Scientist: The site centres on a glutamine in a loop, among cysteines and histidines. The target is the Rieske iron-sulfur subunit of the cytochrome bc1 complex from Nocardioidaceae: MPAKATRRTVLRGALLTGAVMPVLAACGAEDDTSSPSGESTAGGEVIASTDDVPEGGGLIVEDSEVVITQPKAGTFLGFTSICTHQGCQVAEVADGSINCNCHGSKFSIQDGSVVSGPATAPLAEAPLVVSDKEIILA

The starting design is an 80-residue helical minibinder: SEERYVRRLEEFLEREGIRDRRLRRALRRLFRRALRAEDAYEANEAFLEAAAREFRRAGMKASARFRRFIRQLIAEYYPP

Computed backbone of the complex, before any changes:
């Protein structure tokens, strides 16, 4: 009976009020990986894997309204995916820019600055933490 | 005209299976109110915040698809 089960491992409810038993408690179906969407503001939410972000490109995470870019291998940056012109969601990342399809604004994957209008303000930064291959919205 | 955009909202709600009549009525009212804003950015922020509360009251959550649709719909209502 063990050791590691120090209960505080991933306990959900401590103690035996019907929480799980050996069936799932030991398994991976754990809580932390079950649904990263939804909470939006909870620090520590995994929103993407580094493997999903193209080098020299980016990934739009619609549920979090964040675009993640990788301007150089191993460097990951986050920005709001909400265009500063009129609030549309940006549609793609291509050729070094984050592109809004509503009126054609483009923003740099390097720092969110405006590459071409009609937007005039940069995308605000969305701080990220990268741990192993997980990208976490801070 | 405003009515064309309200109709597009209603068509979207139908396609997404959002059939709760109280929720749909609230979303229409909030949408019309939001279109009084000076620009699309302000309208989008006001509408989406209020809509999220109405979805939660109905025991639901506004999906990413809903939010993307609204942002584009409202932006189209306003001149570039």
């Amino acid at each position: 009976m063990p050791a590691k089960a120090t209960r505080r491992t991933v306990l959900r409810g401590a103690l035996l009020t019907g929480a799980v038993m050996p069936v799932l408690a030991a398994c991976g179906a754990e809580d932390d990986t079950s649904s990263p969407s939804g909470e939006s503001t909870a620090g520590g939410e995994v929103i993407a894997s580094t493997d999903d972000v193209p080098e020299g490109g980016g990934l739009i995470v619609e549920d979090s309204e964040v675009v993640i870019t990788q301007p150089k291998a191993g460097t990951f940056l986050g920005f709001t995916s909400i265009c500063t012109h009129q609030g549309c969601q940006v549609a793609e990342v291509a050729d070094g820019s984050i592109n809004c399809n509503c009126h054609g604004s483009k923003f740099s994957i390097q720092d969110g600055s405006v590459v071409s209008g009609p937007a005039t303000a940069p995308l605000a930064e969305a701080p990220l933490v990268v741990s192993d291959k997980e990208i976490i919205l801070a | 005209s405003e009515e064309r955009y309200v109709r597009r909202l209603e068509e979207f709600l139908e396609r997404e299976g959002i059939r709760d009549r109280r929720l749909r009525r609230a979303l229409r009212r909030l949408f019309r109110r939001a279109l009084r804003a000076e620009d699309a950015y302000e309208a989008n922020e006001a509408f989406l915040e209020a809509a999220a509360r109405e979805f939660r009251r109905a025991g639901m959550k506004a999906s990413a698809r809903f939010r993307r649709f609204i942002r584009q719909l409202i932006a189209e209502y306003y001149p570039p």

Colleague: That glutamine is the target's Gln86, and the site extends to an acidic patch of Glu62, Asp63 and Glu65. All structures and binding effects here are computed, not measured. We compare each mutant with the best design so far.

Scientist: R4E+A62P+E76D changes the binder's first helix, a loop and its fourth helix, at positions with no steady target contact. Briefly, the effect on binding?

Colleague: A predicted improvement, so all three carry forward. The pose shifts, but the new residues make no steady contact either. Proline may stiffen the loop, though no single replacement can be credited.

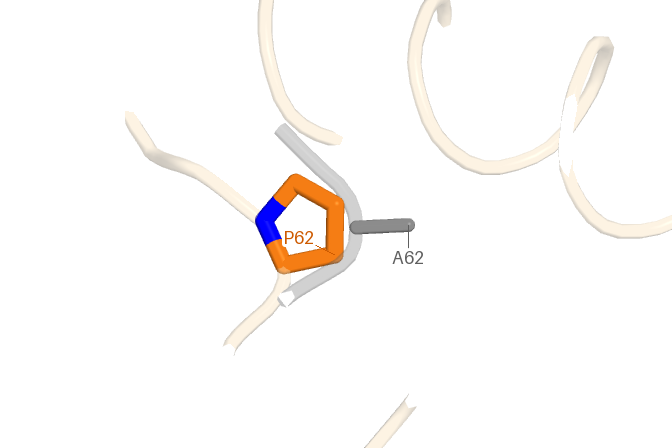
A62P, with no target residue nearby; close-ups show old side chains gray, new ones orange and target residues blue. Dashes in these pictures mark polar contacts in a single prediction; the text goes by what most predictions agree on, which may be fewer bonds.

Scientist: The binder's Tyr41, in helix three, rests on the target's Gln86 and Gly87. In helix four, Ala64 meets Glu62 and Asp63, while Arg71 forms a salt bridge with Glu65, lies against Ile82, Gly87 and Cys88, and hydrogen-bonds to the Gly87 backbone. Could Y41L+A64L+R71H give a tighter hold?

Colleague: No, a far looser predicted hold, with no reliable placement. Histidine probably lacks arginine's reach and charge, but either leucine could also contribute.

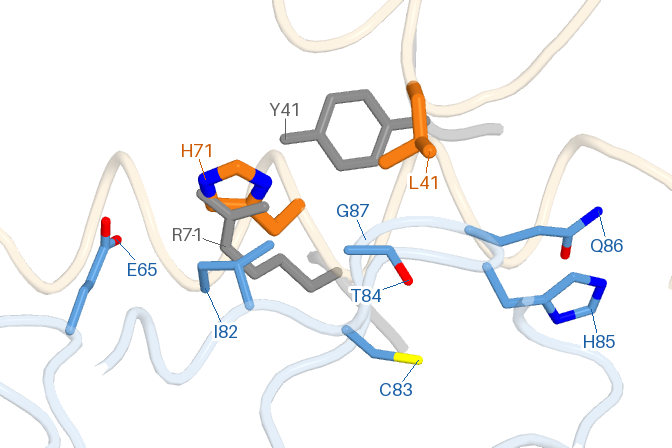
Y41L and R71H beside target Glu65, Ile82, Gln86 and Gly87.

Scientist: Binder Asn44 hydrogen-bonds to the target's Gln86 backbone, and Arg67 engages Asp63 and Glu65. Tell me what N44D+R67H does to affinity.

Colleague: It lowers predicted affinity sharply, leaving the pose uncertain. Aspartate cannot donate a hydrogen bond as asparagine does, and histidine may miss the acids. Either could matter.

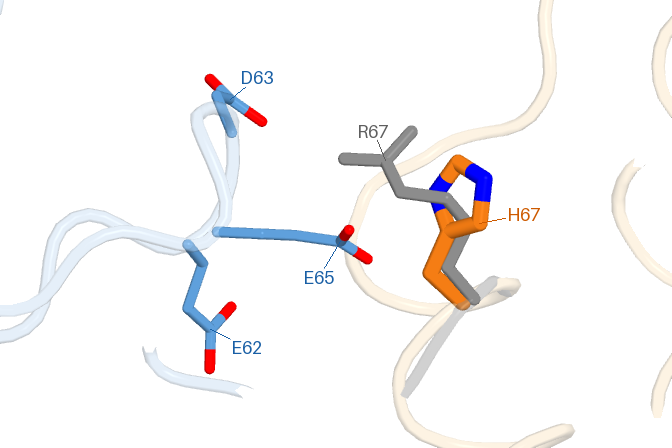
R67H overlaid on the earlier pose, near target Glu62, Asp63 and Glu65.

Scientist: Y41L+R71Y replaces both binder residues that cover the target's Gly87. For my report, what is the expected effect?

Colleague: Expected to diminish binding greatly, with no dependable pose. Ala64 is intact, so these two replacements suffice. Tyrosine offers bulk at 71, but no charge for Glu65.

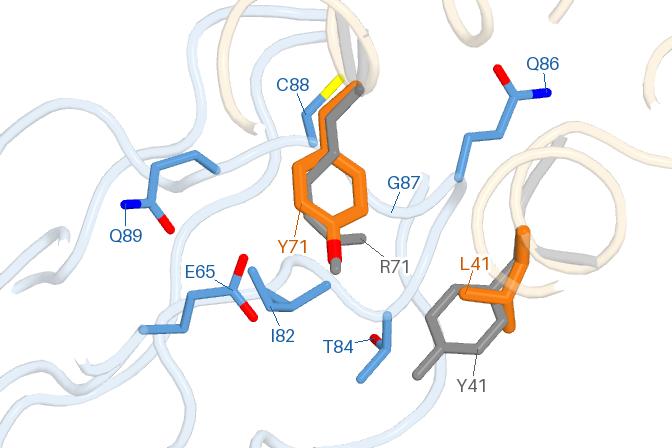
Y41L and R71Y on the earlier pose, near target Glu65, Gln86 and Gly87.

Scientist: Binder Glu49, in helix three, has no steady contact; Arg68, in helix four, forms a salt bridge with the target's Glu62. Briefly, E49R+R68I and binding?

Colleague: Predicted to improve it, and both are kept. Ile68 nestles against Glu62 and Gln89, while Arg49 stays out of contact. Covering those side chains' carbon atoms may be worth more than an exposed charge pair.

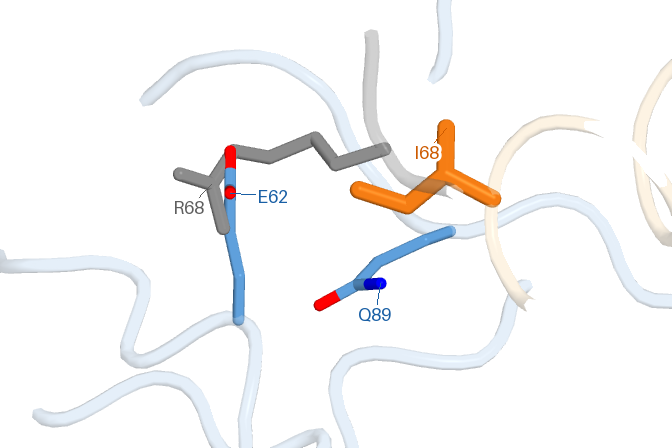
R68I beside target Glu62 and Gln89.

Scientist: Binder Arg8 has no steady contact, Arg71 bridges to the target's Glu65, and Gln72 grazes Cys88 and Cys102. Could R8K+R71K+Q72F tighten the hold?

Colleague: No, the modelled hold is far looser, and the binder finds no clear position. Lysine keeps the charge but lacks arginine's flat, multiply hydrogen-bonding tip. Phenylalanine might also crowd the cysteines.

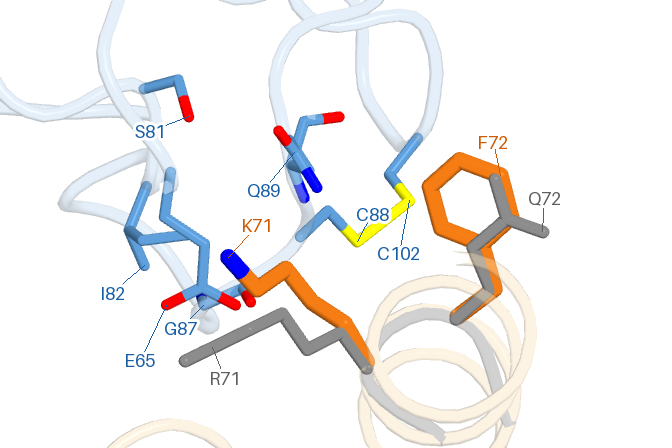
R71K and Q72F on the earlier pose, near target Glu65, Cys88 and Cys102.

Scientist: Binder Arg67 pairs with the target's Asp63 and Glu65, and Ala75, further along its helix, brushes Gln86 and Cys88. Tell me what R67H+A75S does to affinity.

Colleague: It leaves predicted affinity about unchanged, so neither is adopted. His67 only skims Glu65, while Ser75 hydrogen-bonds to the Gln86 backbone. Either the effects cancel or both are small. This casts suspicion on N44D in the earlier pairing, although the background differs.

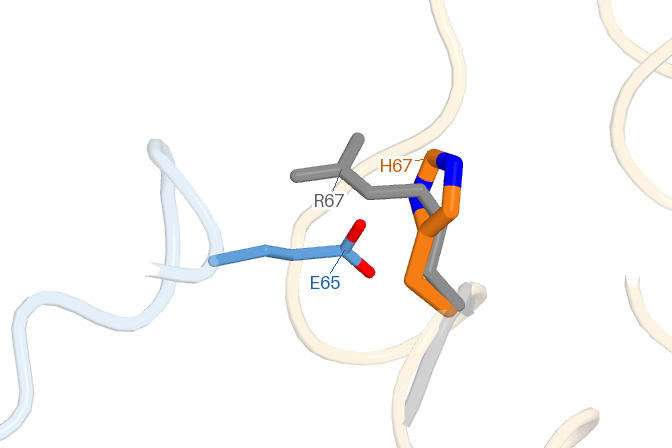
R67H near target Glu65, with the old binder overlaid on the new pose.

Scientist: E4R+E38R+D76E restores two starting residues and reverses a charge in a binder loop. None of these positions steadily touches the target. What effect should I report?

Colleague: Expected to diminish binding greatly. The pose moves, yet the new residues still form no steady contacts, so contacts don't explain the loss.

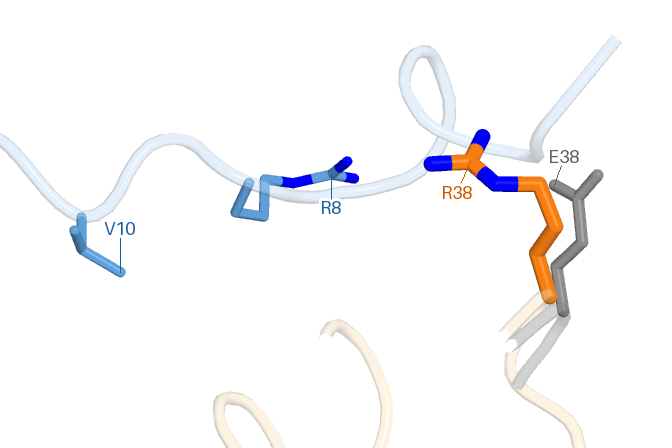
E38R with the target's Arg8 and Val10.

Scientist: Binder Ala40, in helix three, sits against the target's Gln86, and Ile68 against Glu62 and Gln89. Briefly, A40S+I68R and binding?

Colleague: Predicted to impair it. Ser40 adds a hydrogen bond to the Gln86 backbone, and Arg68 regains the Glu62 salt bridge but gives up Gln89. That again suggests isoleucine suits 68, although neither comparison changes it alone.

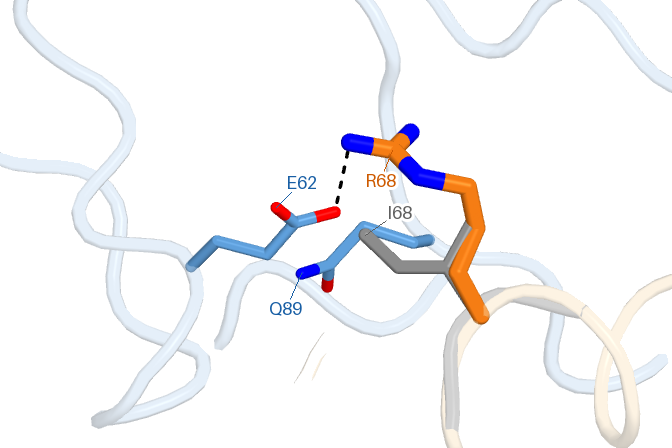
I68R beside target Glu62 and Gln89.

Scientist: Could A40T+R67Y give a tighter hold? Binder Ala40 touches the target's Gln86, and Arg67 its Asp63 and Glu65.

Colleague: No, a much looser one is predicted, without a trustworthy pose. Branched threonine may crowd Gln86, or tyrosine may fit poorly among the acids.

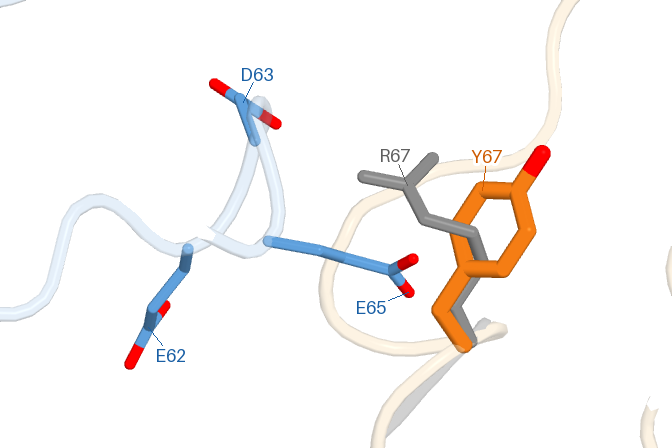
R67Y on the earlier pose, near target Glu62, Asp63 and Glu65.

Scientist: Binder Glu45, in helix three, just reaches the target's Ile82, and Arg67 still has both salt bridges. Tell me what E45Q+R67N does to affinity.

Colleague: It raises predicted affinity, making this the best design so far. The pose shifts, with Gln45 grazing Ile82 and Asn67 grazing Glu65. Those salt bridges appear dispensable. Removing a negative charge facing an acidic target may help, but the contacts offer no clear explanation.

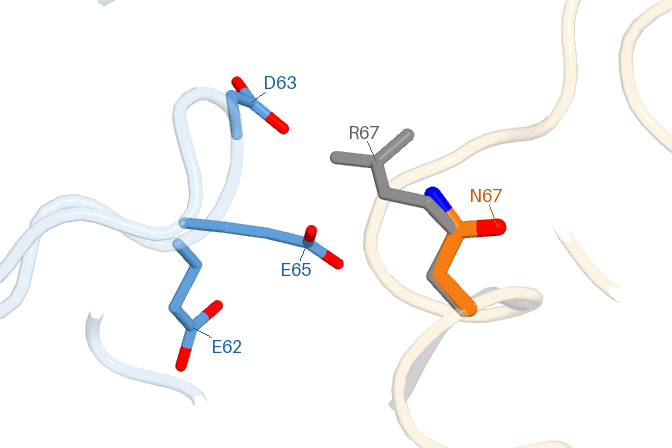
R67N near target Glu62, Asp63 and Glu65.

Scientist: Binder Tyr41 now covers the target's Thr84 as well as Gln86 and Gly87, and Asn44 holds the Gln86 backbone. What do you expect from Y41F+N44E?

Colleague: Greatly diminished binding in the prediction, with no settled pose. Phenylalanine removes only a hydroxyl, so I suspect glutamate, which is longer, charged and unable to donate a hydrogen bond. The hydroxyl could still matter.

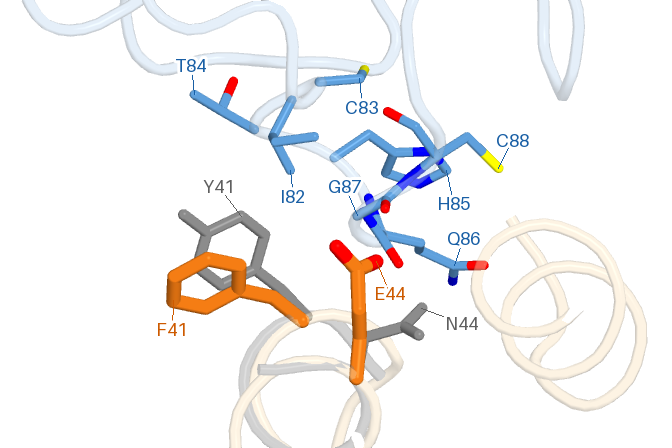
Y41F and N44E on the earlier pose, along target residues Ile82 to Cys88.

Scientist: Y41Q+N44H+K61Q changes the same pair on the target's Gln86 loop, plus a binder loop lysine without steady contact. Briefly, the effect?

Colleague: Predicted binding is severely impaired, and the placement is unreliable. Glutamine lacks the ring's broad surface, and histidine may misalign the backbone hydrogen bond.

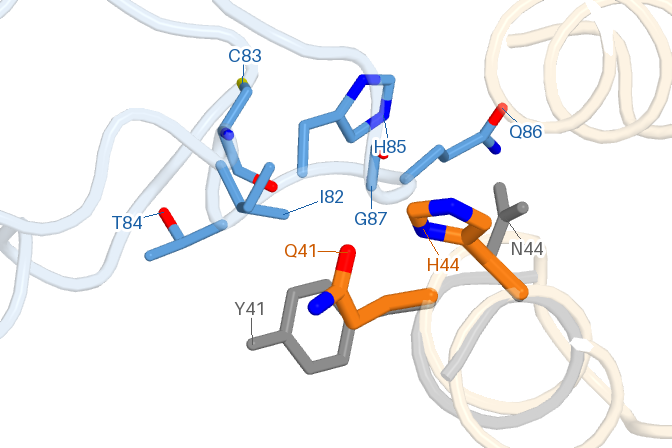
Y41Q and N44H on the earlier pose, along target residues Ile82 to Gly87.

Scientist: Binder Arg71 links the target's Glu65 and Gly87, while Gln72 lightly touches Cys88 and Cys102. Could R71K+Q72E tighten the hold?

Colleague: No, the computed hold is far looser, with no convincing pose. Lysine has now fared badly with two different neighbours, suggesting charge alone is insufficient, though Gln72 is lost both times.

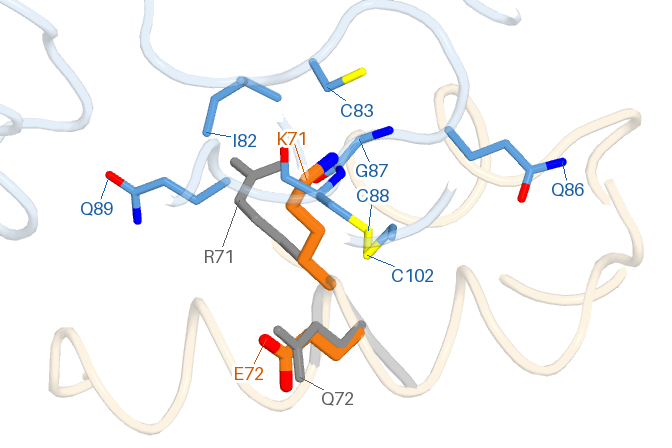
R71K and Q72E on the earlier pose, near target Gly87, Cys88 and Cys102.

Scientist: Tell me what Y41R+R71E does to affinity. Binder Tyr41 and Arg71 both lie on the target's Gly87, and Arg71 also pairs with Glu65.

Colleague: It lowers predicted affinity steeply, and no firm pose emerges. Glutamate at 71 would probably repel Glu65, and arginine at 41 evidently doesn't compensate.

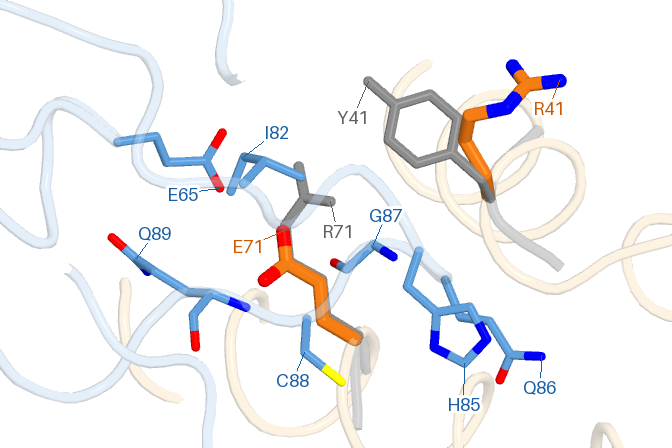
Y41R and R71E on the earlier pose, near target Glu65, Gln86 and Gly87.

Scientist: Binder Gln45 skims the target's Ile82, and Lys61 has no steady partner. What should I report for Q45L+K61W?

Colleague: Expected to diminish binding greatly. Neither new residue makes steady contact, the pose shifts, and Tyr41 loses the target's Thr84. The added hydrophobic bulk seems to disturb the fit without finding a partner.

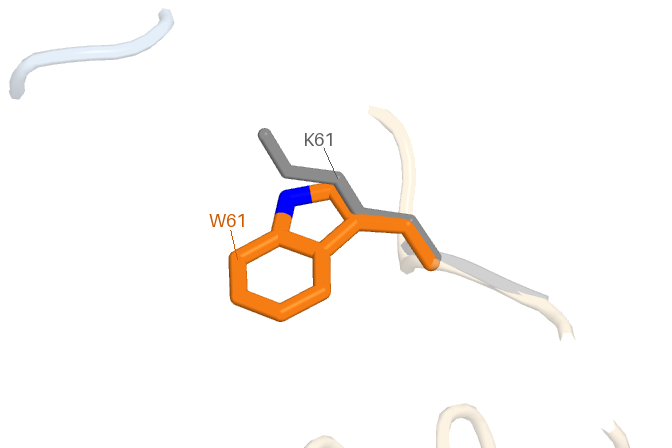
K61W with the old binder on the new pose and no target residue nearby.

Scientist: Binder Asn67 brushes the target's Glu65, Ile68 meets Glu62 and Gln89, and Arg71 spans Glu65 and the Gly87 loop. Briefly, N67K+I68H+R71Y and binding?

Colleague: A large predicted impairment, with no credible pose. Losing Arg71 is the likeliest cause, though His68 may also pack less well.

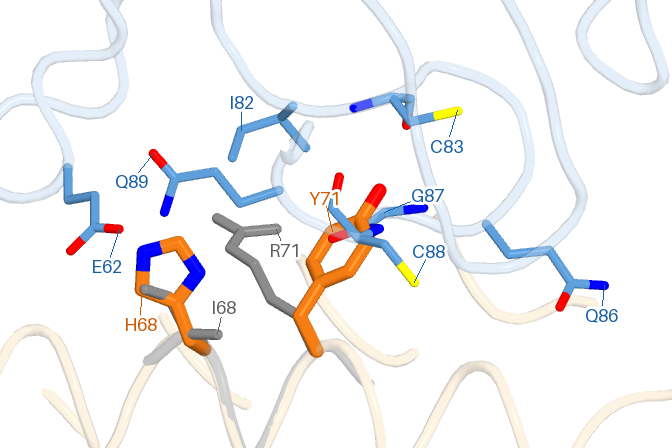
I68H and R71Y on the earlier pose, near target Glu62, Gly87 and Gln89.

Scientist: Which design is best overall?

Colleague: The one carrying R4E+E45Q+E49R+A62P+R67N+R68I+E76D. It has a confidently modelled interface and is predicted to bind far better than the start: SEEEYVRRLEEFLEREGIRDRRLRRALRRLFRRALRAEDAYEANQAFLRAAAREFRRAGMKPSARFNIFIRQLIADYYPP

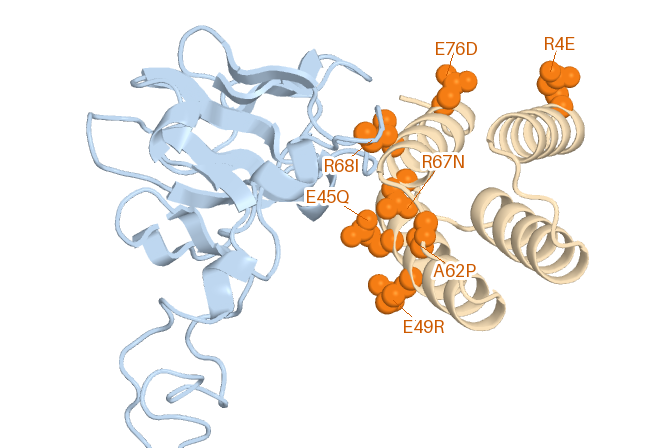
The final complex, target pale blue and binder pale orange, with side chains that differ from the start as orange spheres.

Scientist: So what does this target want from a binder?

Colleague: The predictions favor a close fit around its Gln86 and Gly87. On the binder, that means arginine at 71 to join that loop to Glu65, tyrosine at 41 to cover it, and asparagine at 44 to hydrogen-bond to its backbone. Every mutant altering one of these fares far worse, although always with other replacements present.

Small alanines at binder positions 40 and 64 and the Pro79 backbone support the fit. Isoleucine is favored at 68, against the target's Glu62 and Gln89, and neutral amides suit 45 and 67. The predictions argue against acids at 44 or 71, lysine as a stand-in for Arg71, and hydrophobic bulk with no partner. Extra salt bridges are no guarantee of a gain, and positions without contacts cannot be assumed harmless to change.